# Substitutions in a minibinder against a Clostridium ERCC4-type nuclease

The target was an ERCC4-type nuclease from Clostridium, with the sequence: MRYKFTDKEMKKILDNMTVVVDSREQNNQHILDFFNKKKIPYKTVKNDFGDYTAMIPKDTIGQFTTDIYFDRDIAIERKNSIDEIAGNLKEDAARLKKELAHMNKYDIKYFFFVEDKDFHENLRNGNYRSQYDPFTLMQRIKKGIEAEYNTVIVPVDKKCMGSEIYYTLQAYVYNLFKHKGFILESEVDEVE

The starting minibinder had the sequence: EVVQYEFVEILSSSPARRKGRPAYRYEALLEDENGEQIEVVVPFPAPEADDAAVKKFLNGARLE

The predicted pose of the binder on its target:
């Protein structure tokens, strides 16, 4: 059984969809400037994992009597460079694996955005500051992130990051409410 | 085909988790315009039960 929202309800949902920004996210003014310019609502909260997700405020439509958060459904992690990824793999491997395991455990649609439009070329050619061997680093990314945790790294032009974040989240919410329905019987586990 | 239902009653509510977060699992009875009834399971993603909120969500629900 799938709940069918009307086109009017869908418009209200998408117009009020609010980007949730993790309070520890830094150096993201270009993203917030895009949100402000496009009048995209956003709020800052402390997230356990992920840098960006979405929520729908209560009363957006009459049926929504509580805030609806999607942090356990879709999340975007932002990396500013290959050097940041390399550092995570060398110095913060336990934290990175914990984050990826969380996303995998809850079947979260997880996007790993890297602010490098030439990511694959730079990775292959060693065009980064880290001393990580290019082939070894590529293998660690392919085997230890993408394959092991069913995650895809997405190269994004830095100037497009705000747009890519917003429309990725909006498309997920659109698809959820328009085609899959919000209420799915299999999405809850009983306690006790 | 999309069918519109009216809320009849809550059959049960129990503590649950949705992707590791506190929620409630509701079972409810709905009825279509011909008087035919169905049972639905509704996740209510909140730390406390709220029968009125679930009723409000389900009454007039359009289901496929």
């Amino acid at each position: 059984m799938r709940y069918k929202f009307t086109d009017k309800e869908m418009k209200k949902i998408l117009d009020n969809m609010t980007v949730v920004v993790d309070s520890r996210e830094q150096n993201n003014q270009h993203i917030l400037d895009f949100f402000n310019k496009k009048k995209i609502p956003y709020k800052t909260v402390k997230n356990d994992f992920g840098d960006y997700t979405a929520m729908i405020p209560k009363d957006t439509i009459g049926q929504f009597t509580t805030d609806i958060y999607f942090d356990r459904d879709i999340a975007i992690e932002r990396k500013n460079s290959i050097d940041e990824i390399a550092g995570n793999l060398k110095e913060d491997a336990a934290r990175l694996k914990k984050e990826l395991a969380h996303m995998n455990k809850y079947d979260i649609k997880y996007f790993f955005f890297v602010e490098d439009k030439d990511f694959h070329e730079n990775l292959r050619n060693g065009n980064y500051r880290s001393q990580y061997d290019p082939f070894t680093l590529m293998q660690r990314i392919k085997k230890g992130i993408e394959a092991e945790y069913n995650t895809v790294i997405v190269p994004v032009d830095k100037k497009c990051m705000g747009s890519e974040i917003y429309y990725t989240l909006q498309a997920y919410v659109y698809n959820l409410f328009k085609h899959k329905g919000f209420i799915l019987e299999s999405e809850v586990d009983e306690v006790e | 085909e999309v069918v519109q239902y009216e809320f009849v009653e809550i059959l049960s509510s129990s503590p649950a988790r949705r992707k590791g977060r506190p929620a409630y699992r509701y079972e409810a009875l709905l009825e279509d315009e011909n008087g035919e009834q169905i049972e639905v399971v509704v996740p209510f993603p909140a730390p406390e039960a709220d029968d009125a909120a679930v009723k409000k969500f389900l009454n007039g629900a359009r289901l496929e």

All structures and binding effects here were model predictions, and experiments might show something different.

## Candidate 1: G20->A and F44->Y

With G20->A and F44->Y, the binder was predicted to bind far worse than the starting design, which remained the reference. Binder G20, in a loop, had only brushed target R72 and Y106, while F44, on strand 3, had no consistent partner. The variant could not be placed reliably on the target. The loop may have needed glycine's small size or backbone freedom, but the two substitutions were not separated.

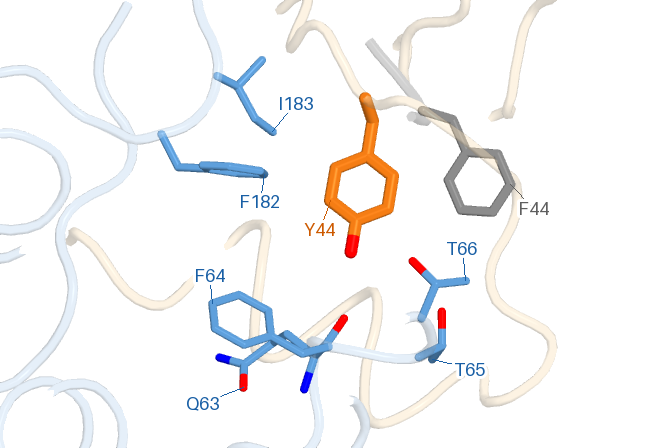
F44->Y, overlaid on the reference pose near target F64, T66 and I183, with the old side chain gray, the new one orange and target residues blue. Throughout, dashed lines are the polar contacts of just the one model drawn; a bond that most other predictions lack is treated as absent in the text.

## Candidate 2: K19->Y and V42->I

The K19->Y and V42->I variant was modelled as engaging the target far less strongly than the reference did. Binder loop residue K19 had hydrogen-bonded to the backbone of target R72, Y106 and D107 and formed a salt bridge with D73. Binder V42, on strand 3, had merely grazed target I183. No dependable complex emerged, and losing lysine's charge and flexible reach seemed the likelier cause.

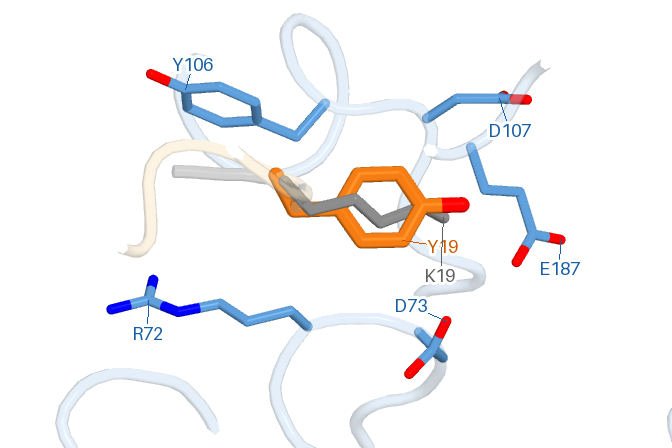
K19->Y beside target R72, D73, Y106 and D107.

## Candidate 3: R21->N and R62->N

The prediction placed R21->N with R62->N below the reference. On binder strand 2, N21 hydrogen-bonded to target R72 and removed a close pairing of positive charges, but gave up the salt bridge to target D71. On strand 4, N62 kept its backbone pairing with target K4 but lost another hydrogen bond to it, and binder E64 lost its salt bridge to K4. Either site could have been responsible.

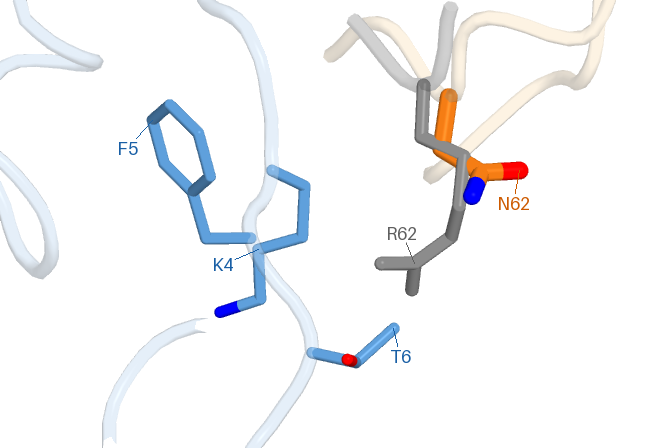
R62->N beside target K4, F5 and T6.

## Candidate 4: S14->T and R18->Y

As for S14->T and R18->Y, both on strand 1, the binder ended up with weaker predicted binding. Position 14 had little contact before or after. Y18 still lay against target E187 and V188, but could not replace arginine's salt bridges to D73 and E187. Neighbouring binder K19 also let go of target Y106 and D107. Packing alone was apparently a poor substitute for charge at this acidic patch.

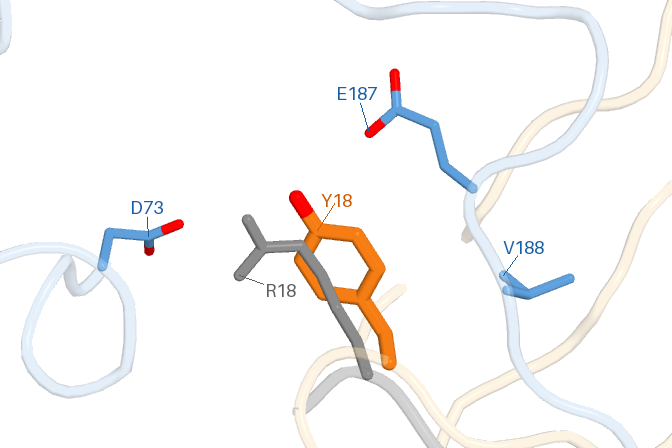
R18->Y beside target D73, E187 and V188.

## Candidate 5: R21->E and P43->Y

The variant carrying R21->E and P43->Y was expected to engage the target less strongly than the reference, and its placement was uncertain. Binder R21 had paired with target D71, which glutamate would tend to repel. Binder P43, on strand 3, had rested against target I183 and V188, where tyrosine may have been too bulky.

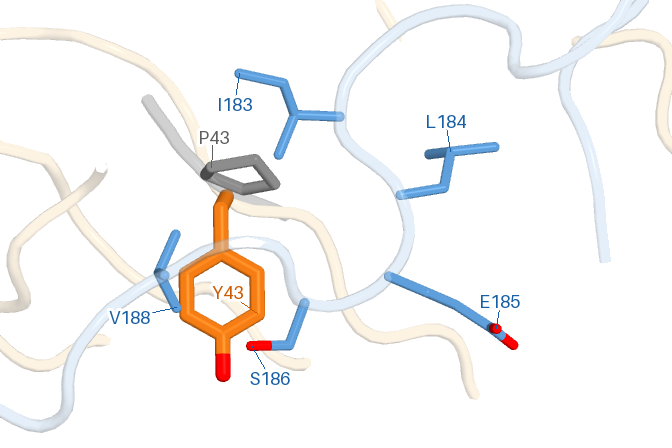
P43->Y beside target I183, L184, E185 and V188.

## Candidate 6: R17->V and L63->I

Computed binding put R17->V with L63->I above the reference, and both were carried forward. On strand 1, V17 lost arginine's packing against target V191 but kept the backbone hydrogen bond to D189. On strand 4, I63 touched target M1 and Y3, as leucine had. The binder's helix gained contacts, from F57 to target Q63 and F64 and from L58 to target Y3, although binder R62 lost a hydrogen bond to target K4. Valine and isoleucine are beta-branched residues that favor strands, so either may have steadied the binding shape.

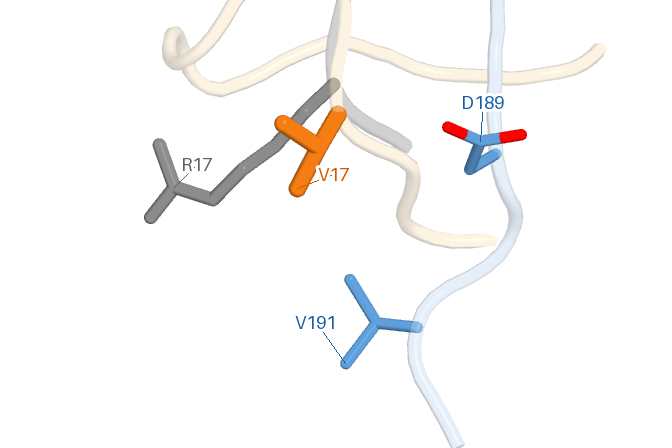
R17->V beside target D189 and V191.

## Candidate 7: K56->N

With K56->N, the binder was predicted to bind better and became the new reference. At this helix position, lysine had simply leaned on target T65. Asparagine preserved that contact and added hydrogen bonds to the backbone of target G62 and Q63. Its short amide seemed well matched to this target loop, outweighing a lost contact between binder F44 and target T66.

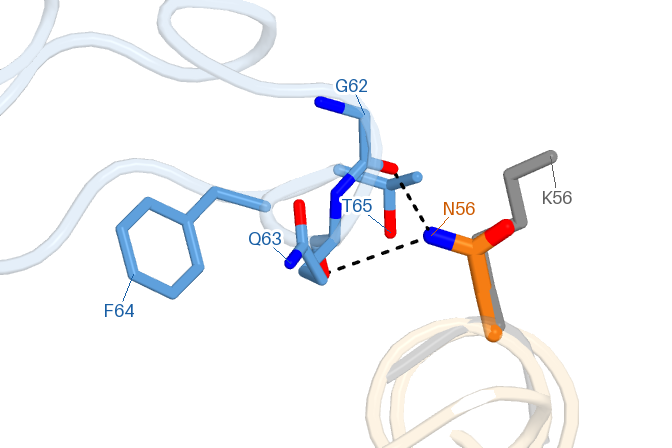
K56->N beside target G62, Q63, F64 and T65.

## Candidate 8: A16->N and P43->L

In the model, the A16->N and P43->L variant engaged the target far less strongly than the reference did. On strand 1, N16 lost alanine's faint contacts with target V188 through V191. Binder P43 had nestled against target I183, L184, E185 and V188, whereas L43 made a backbone hydrogen bond to I183. The binder shifted, separating its R18 from target E187 and breaking its K19 hydrogen bonds to target Y106 and D107. The new bond apparently could not repay those losses.

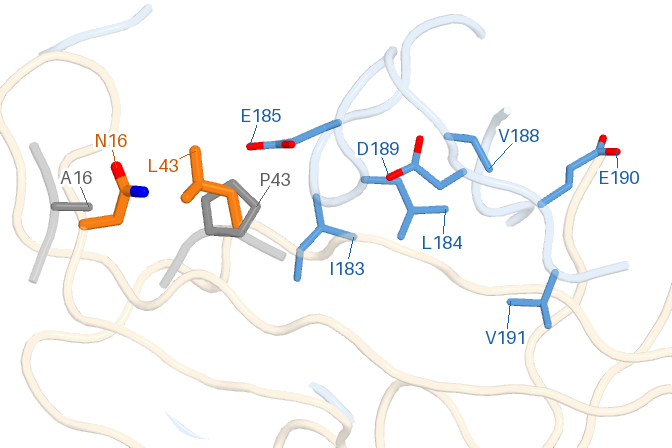
P43->L and A16->N with target I183 to E185 and V188 to V191.

## Candidate 9: P15->V

The calculation placed P15->V far below the reference. Binder P15, on strand 1, had made a backbone hydrogen bond with target V191, but valine hardly reached that residue. Since the bond involved only main-chain atoms, proline's ring probably mattered by holding the backbone in a suitable orientation.

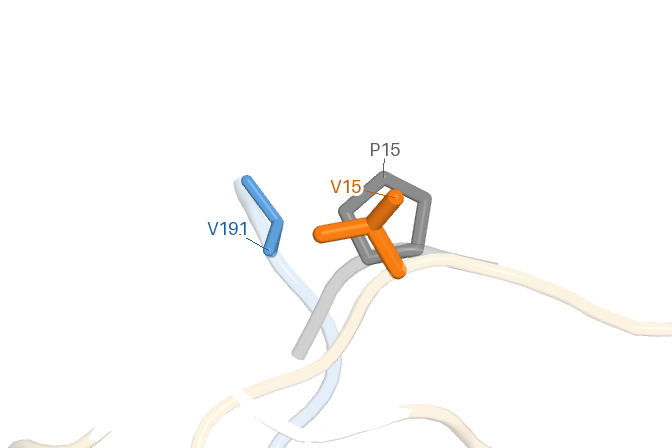
P15->V beside target V191.

## Candidate 10: V41->F and E64->L

As for V41->F and E64->L, predicted binding ended up worse. On strand 3, F41 met target E185 just as valine had. At the binder's C-terminus, L64 kept the backbone bond to target R2 and lay against R2 and K4, but forfeited the salt bridges to both. Binder N56 also lost its bond to target Q63. These polar losses may have outweighed the extra packing.

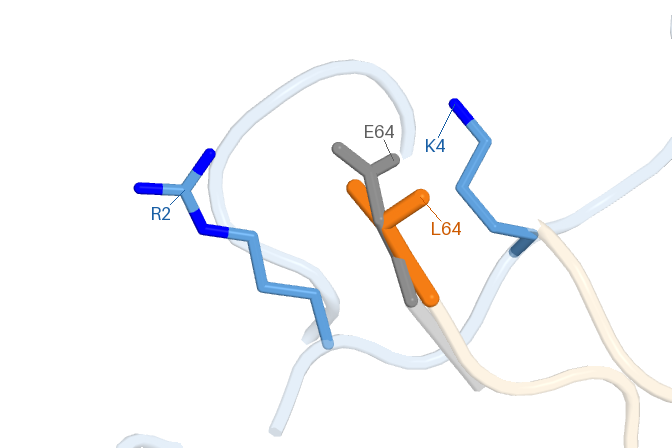
E64->L beside target R2 and K4.

## Candidate 11: R18->E

The R18->E variant was predicted to engage the target far less strongly than the reference, with no trustworthy bound arrangement. Arginine had bridged target D73 and E187, so glutamate would have brought a negative charge to an already acidic site. This lone substitution supported the reading of candidate 4, that binder position 18 benefited from a positive charge.

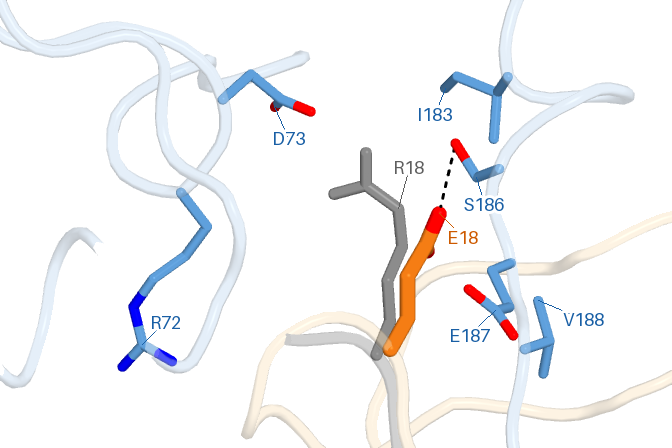
R18->E beside target R72, D73, E187 and V188.

## Candidate 12: F57->Y and I63->L

Modelling ranked F57->Y with I63->L below the reference. In the helix, Y57 retained contacts with target Y3, F64 and F182 and added I183, while binder L63 still met target M1 and Y3. Binder L58, however, came away from target Y3. These small changes did not clearly explain the decline, which may partly have come from undoing a substitution from candidate 6.

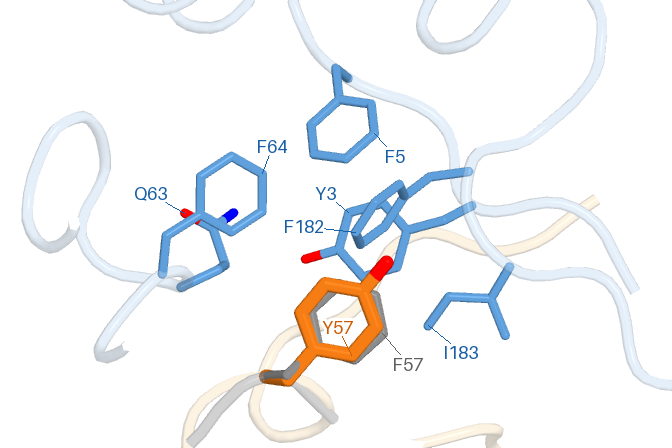
F57->Y beside target Y3, F64, F182 and I183.

## Candidate 13: E39->N and P43->I

With E39->N and P43->I, both on strand 3, the binder was expected to bind far worse. It moved on the target: position 39, formerly just within reach of target M1, now met D189 and V191. I43 traded proline's broad packing for a backbone bond to target I183, and binder R18 and K19 lost bonds to target E187 and Y106, respectively. Proline has no backbone NH, so replacing it may have allowed a competing strand pairing, here and in candidate 8.

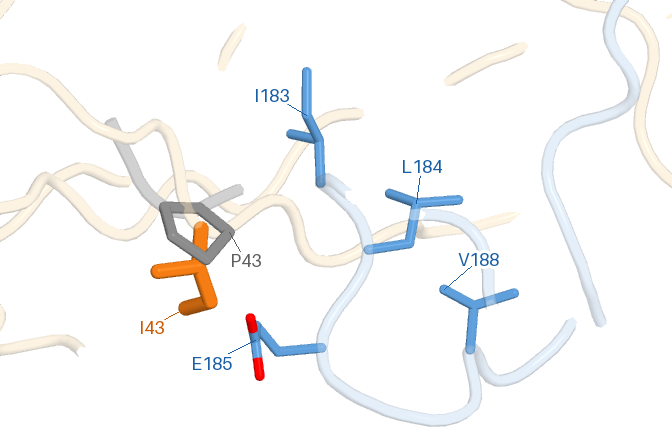
P43->I beside target I183, L184, E185 and V188.

## Candidate 14: N56->E

The N56->E variant held the target less strongly than the reference in the prediction. Glutamate stayed against target T65 but lost the hydrogen bonds to the backbone of G62 and Q63. Asparagine's amide can donate hydrogen bonds to backbone carbonyls and a carboxylate cannot, which plausibly explained the difference. The original lysine could donate too, but was perhaps too long.

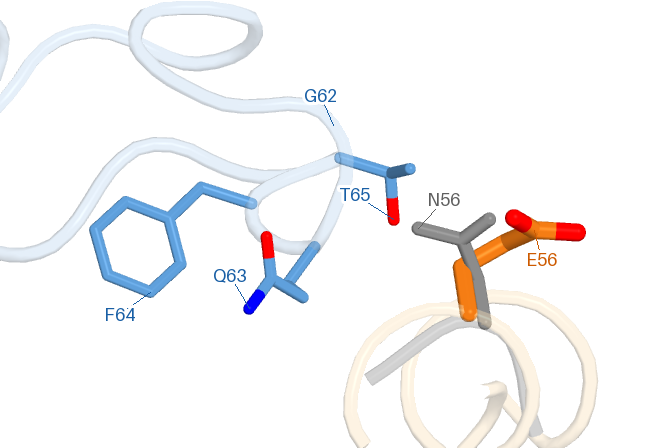
N56->E beside target G62, Q63, F64 and T65.

## Candidate 15: F57->E and E64->Y

Predicted binding placed F57->E with E64->Y above the reference, and both were kept. In the helix, E57 gave up target F182 but still lay against Y3 and F64, adding a hydrogen bond to Y3 and backbone bonding with Q63. Binder Y64 lost the salt bridges to target R2 and K4, kept the backbone bond to R2, and spread across R2, Y3 and K4. Its ring may have covered this segment better than leucine had, though neither substitution was tested alone.

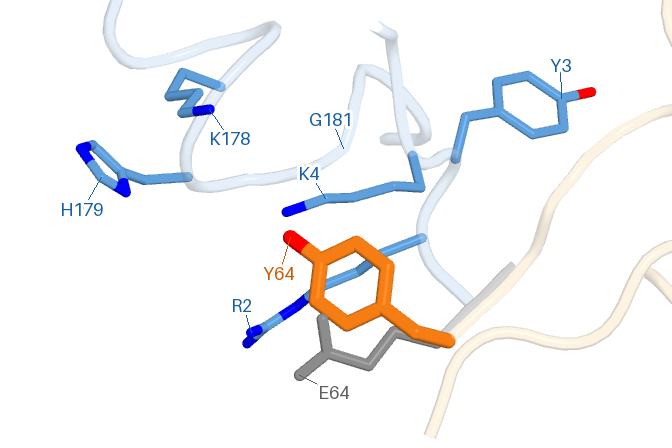
E64->Y beside target R2, Y3 and K4.

## Candidate 16: V2->L and G20->M

As for V2->L and G20->M, both in loops, the binder ended up with far worse computed binding. Its V2 had rested on target K4, and its G20 had skimmed target R72 and Y106. The variant had no reliable bound structure from which to read new contacts, but the result echoed the replacement of glycine in candidate 1.

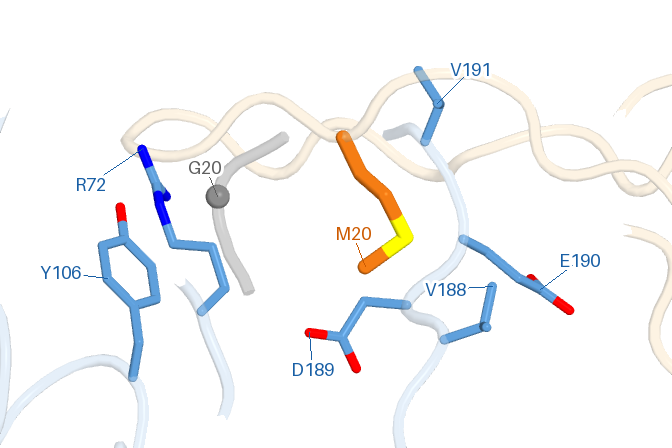
G20->M, overlaid on the reference pose near target R72, Y106 and V191.

## Candidate 17: G20->V and V40->G

The G20->V and V40->G variant was modelled as engaging the target far less strongly than the reference, again without a convincing placement. Valine may have strained the binder loop beside target R72 and Y106. Meanwhile, glycine at position 40 removed a side chain that had touched target M1, and may have loosened strand 3.

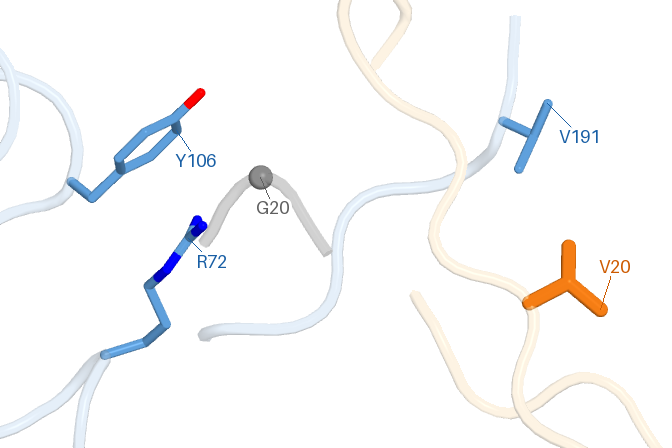
G20->V, overlaid on the reference pose near target R72, Y106 and V191.

## Candidate 18: N56->K and E57->F

The model put N56->K with E57->F far below the reference. Both restored original helix residues. K56 kept its contact with target T65 but lost the bonds to G62 and Q63. F57 regained target F182 but lost the hydrogen bond to Y3 and part of the backbone bonding with Q63. Candidate 7 had already favored asparagine at 56, and the size of this drop suggested that E57 might also have contributed.

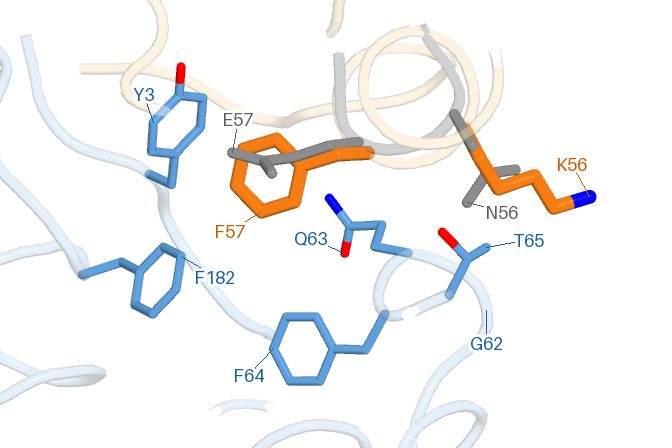
E57->F and N56->K with target Y3, G62, Q63, T65 and F182.

## The final design

Candidate 15 was the best overall, with a confidently modelled interface and far better predicted binding than the start. It carried R17->V, K56->N, F57->E, L63->I and E64->Y.

Its sequence was: EVVQYEFVEILSSSPAVRKGRPAYRYEALLEDENGEQIEVVVPFPAPEADDAAVKNELNGARIY

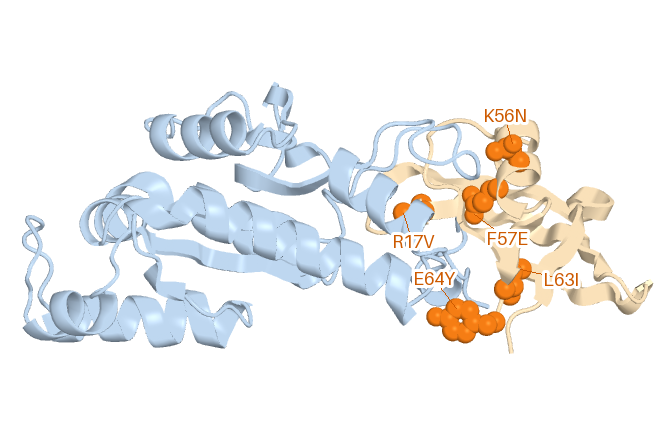
The whole final complex, with the target pale blue, the binder pale orange and side chains that differ from the start as orange spheres.

## What the predictions favored against this target

The predictions favored basic side chains at binder positions 18, 19 and 21: R18 for target D73 and E187, K19 for the backbone of target Y106 and D107, and R21 for target D71. In the binder's helix, they favored a short amide at 56 for the target backbone at G62 and Q63. Glutamate at 57 and tyrosine at 64 were favored as a pair, both contacting target Y3. So were beta-branched V17 and I63, the first pairing with the backbone of target D189 and the second covering target M1 and Y3.

The predictions argued against removing or reversing those positive charges, and against replacing binder P15, G20 or P43, which probably set the backbone's shape. The evidence was most direct for positions 15, 18 and 56, which were changed alone. Elsewhere it rested on paired substitutions, which also suggested avoiding any new contact that shifted the binder and pulled its R18 and K19 away from their partners.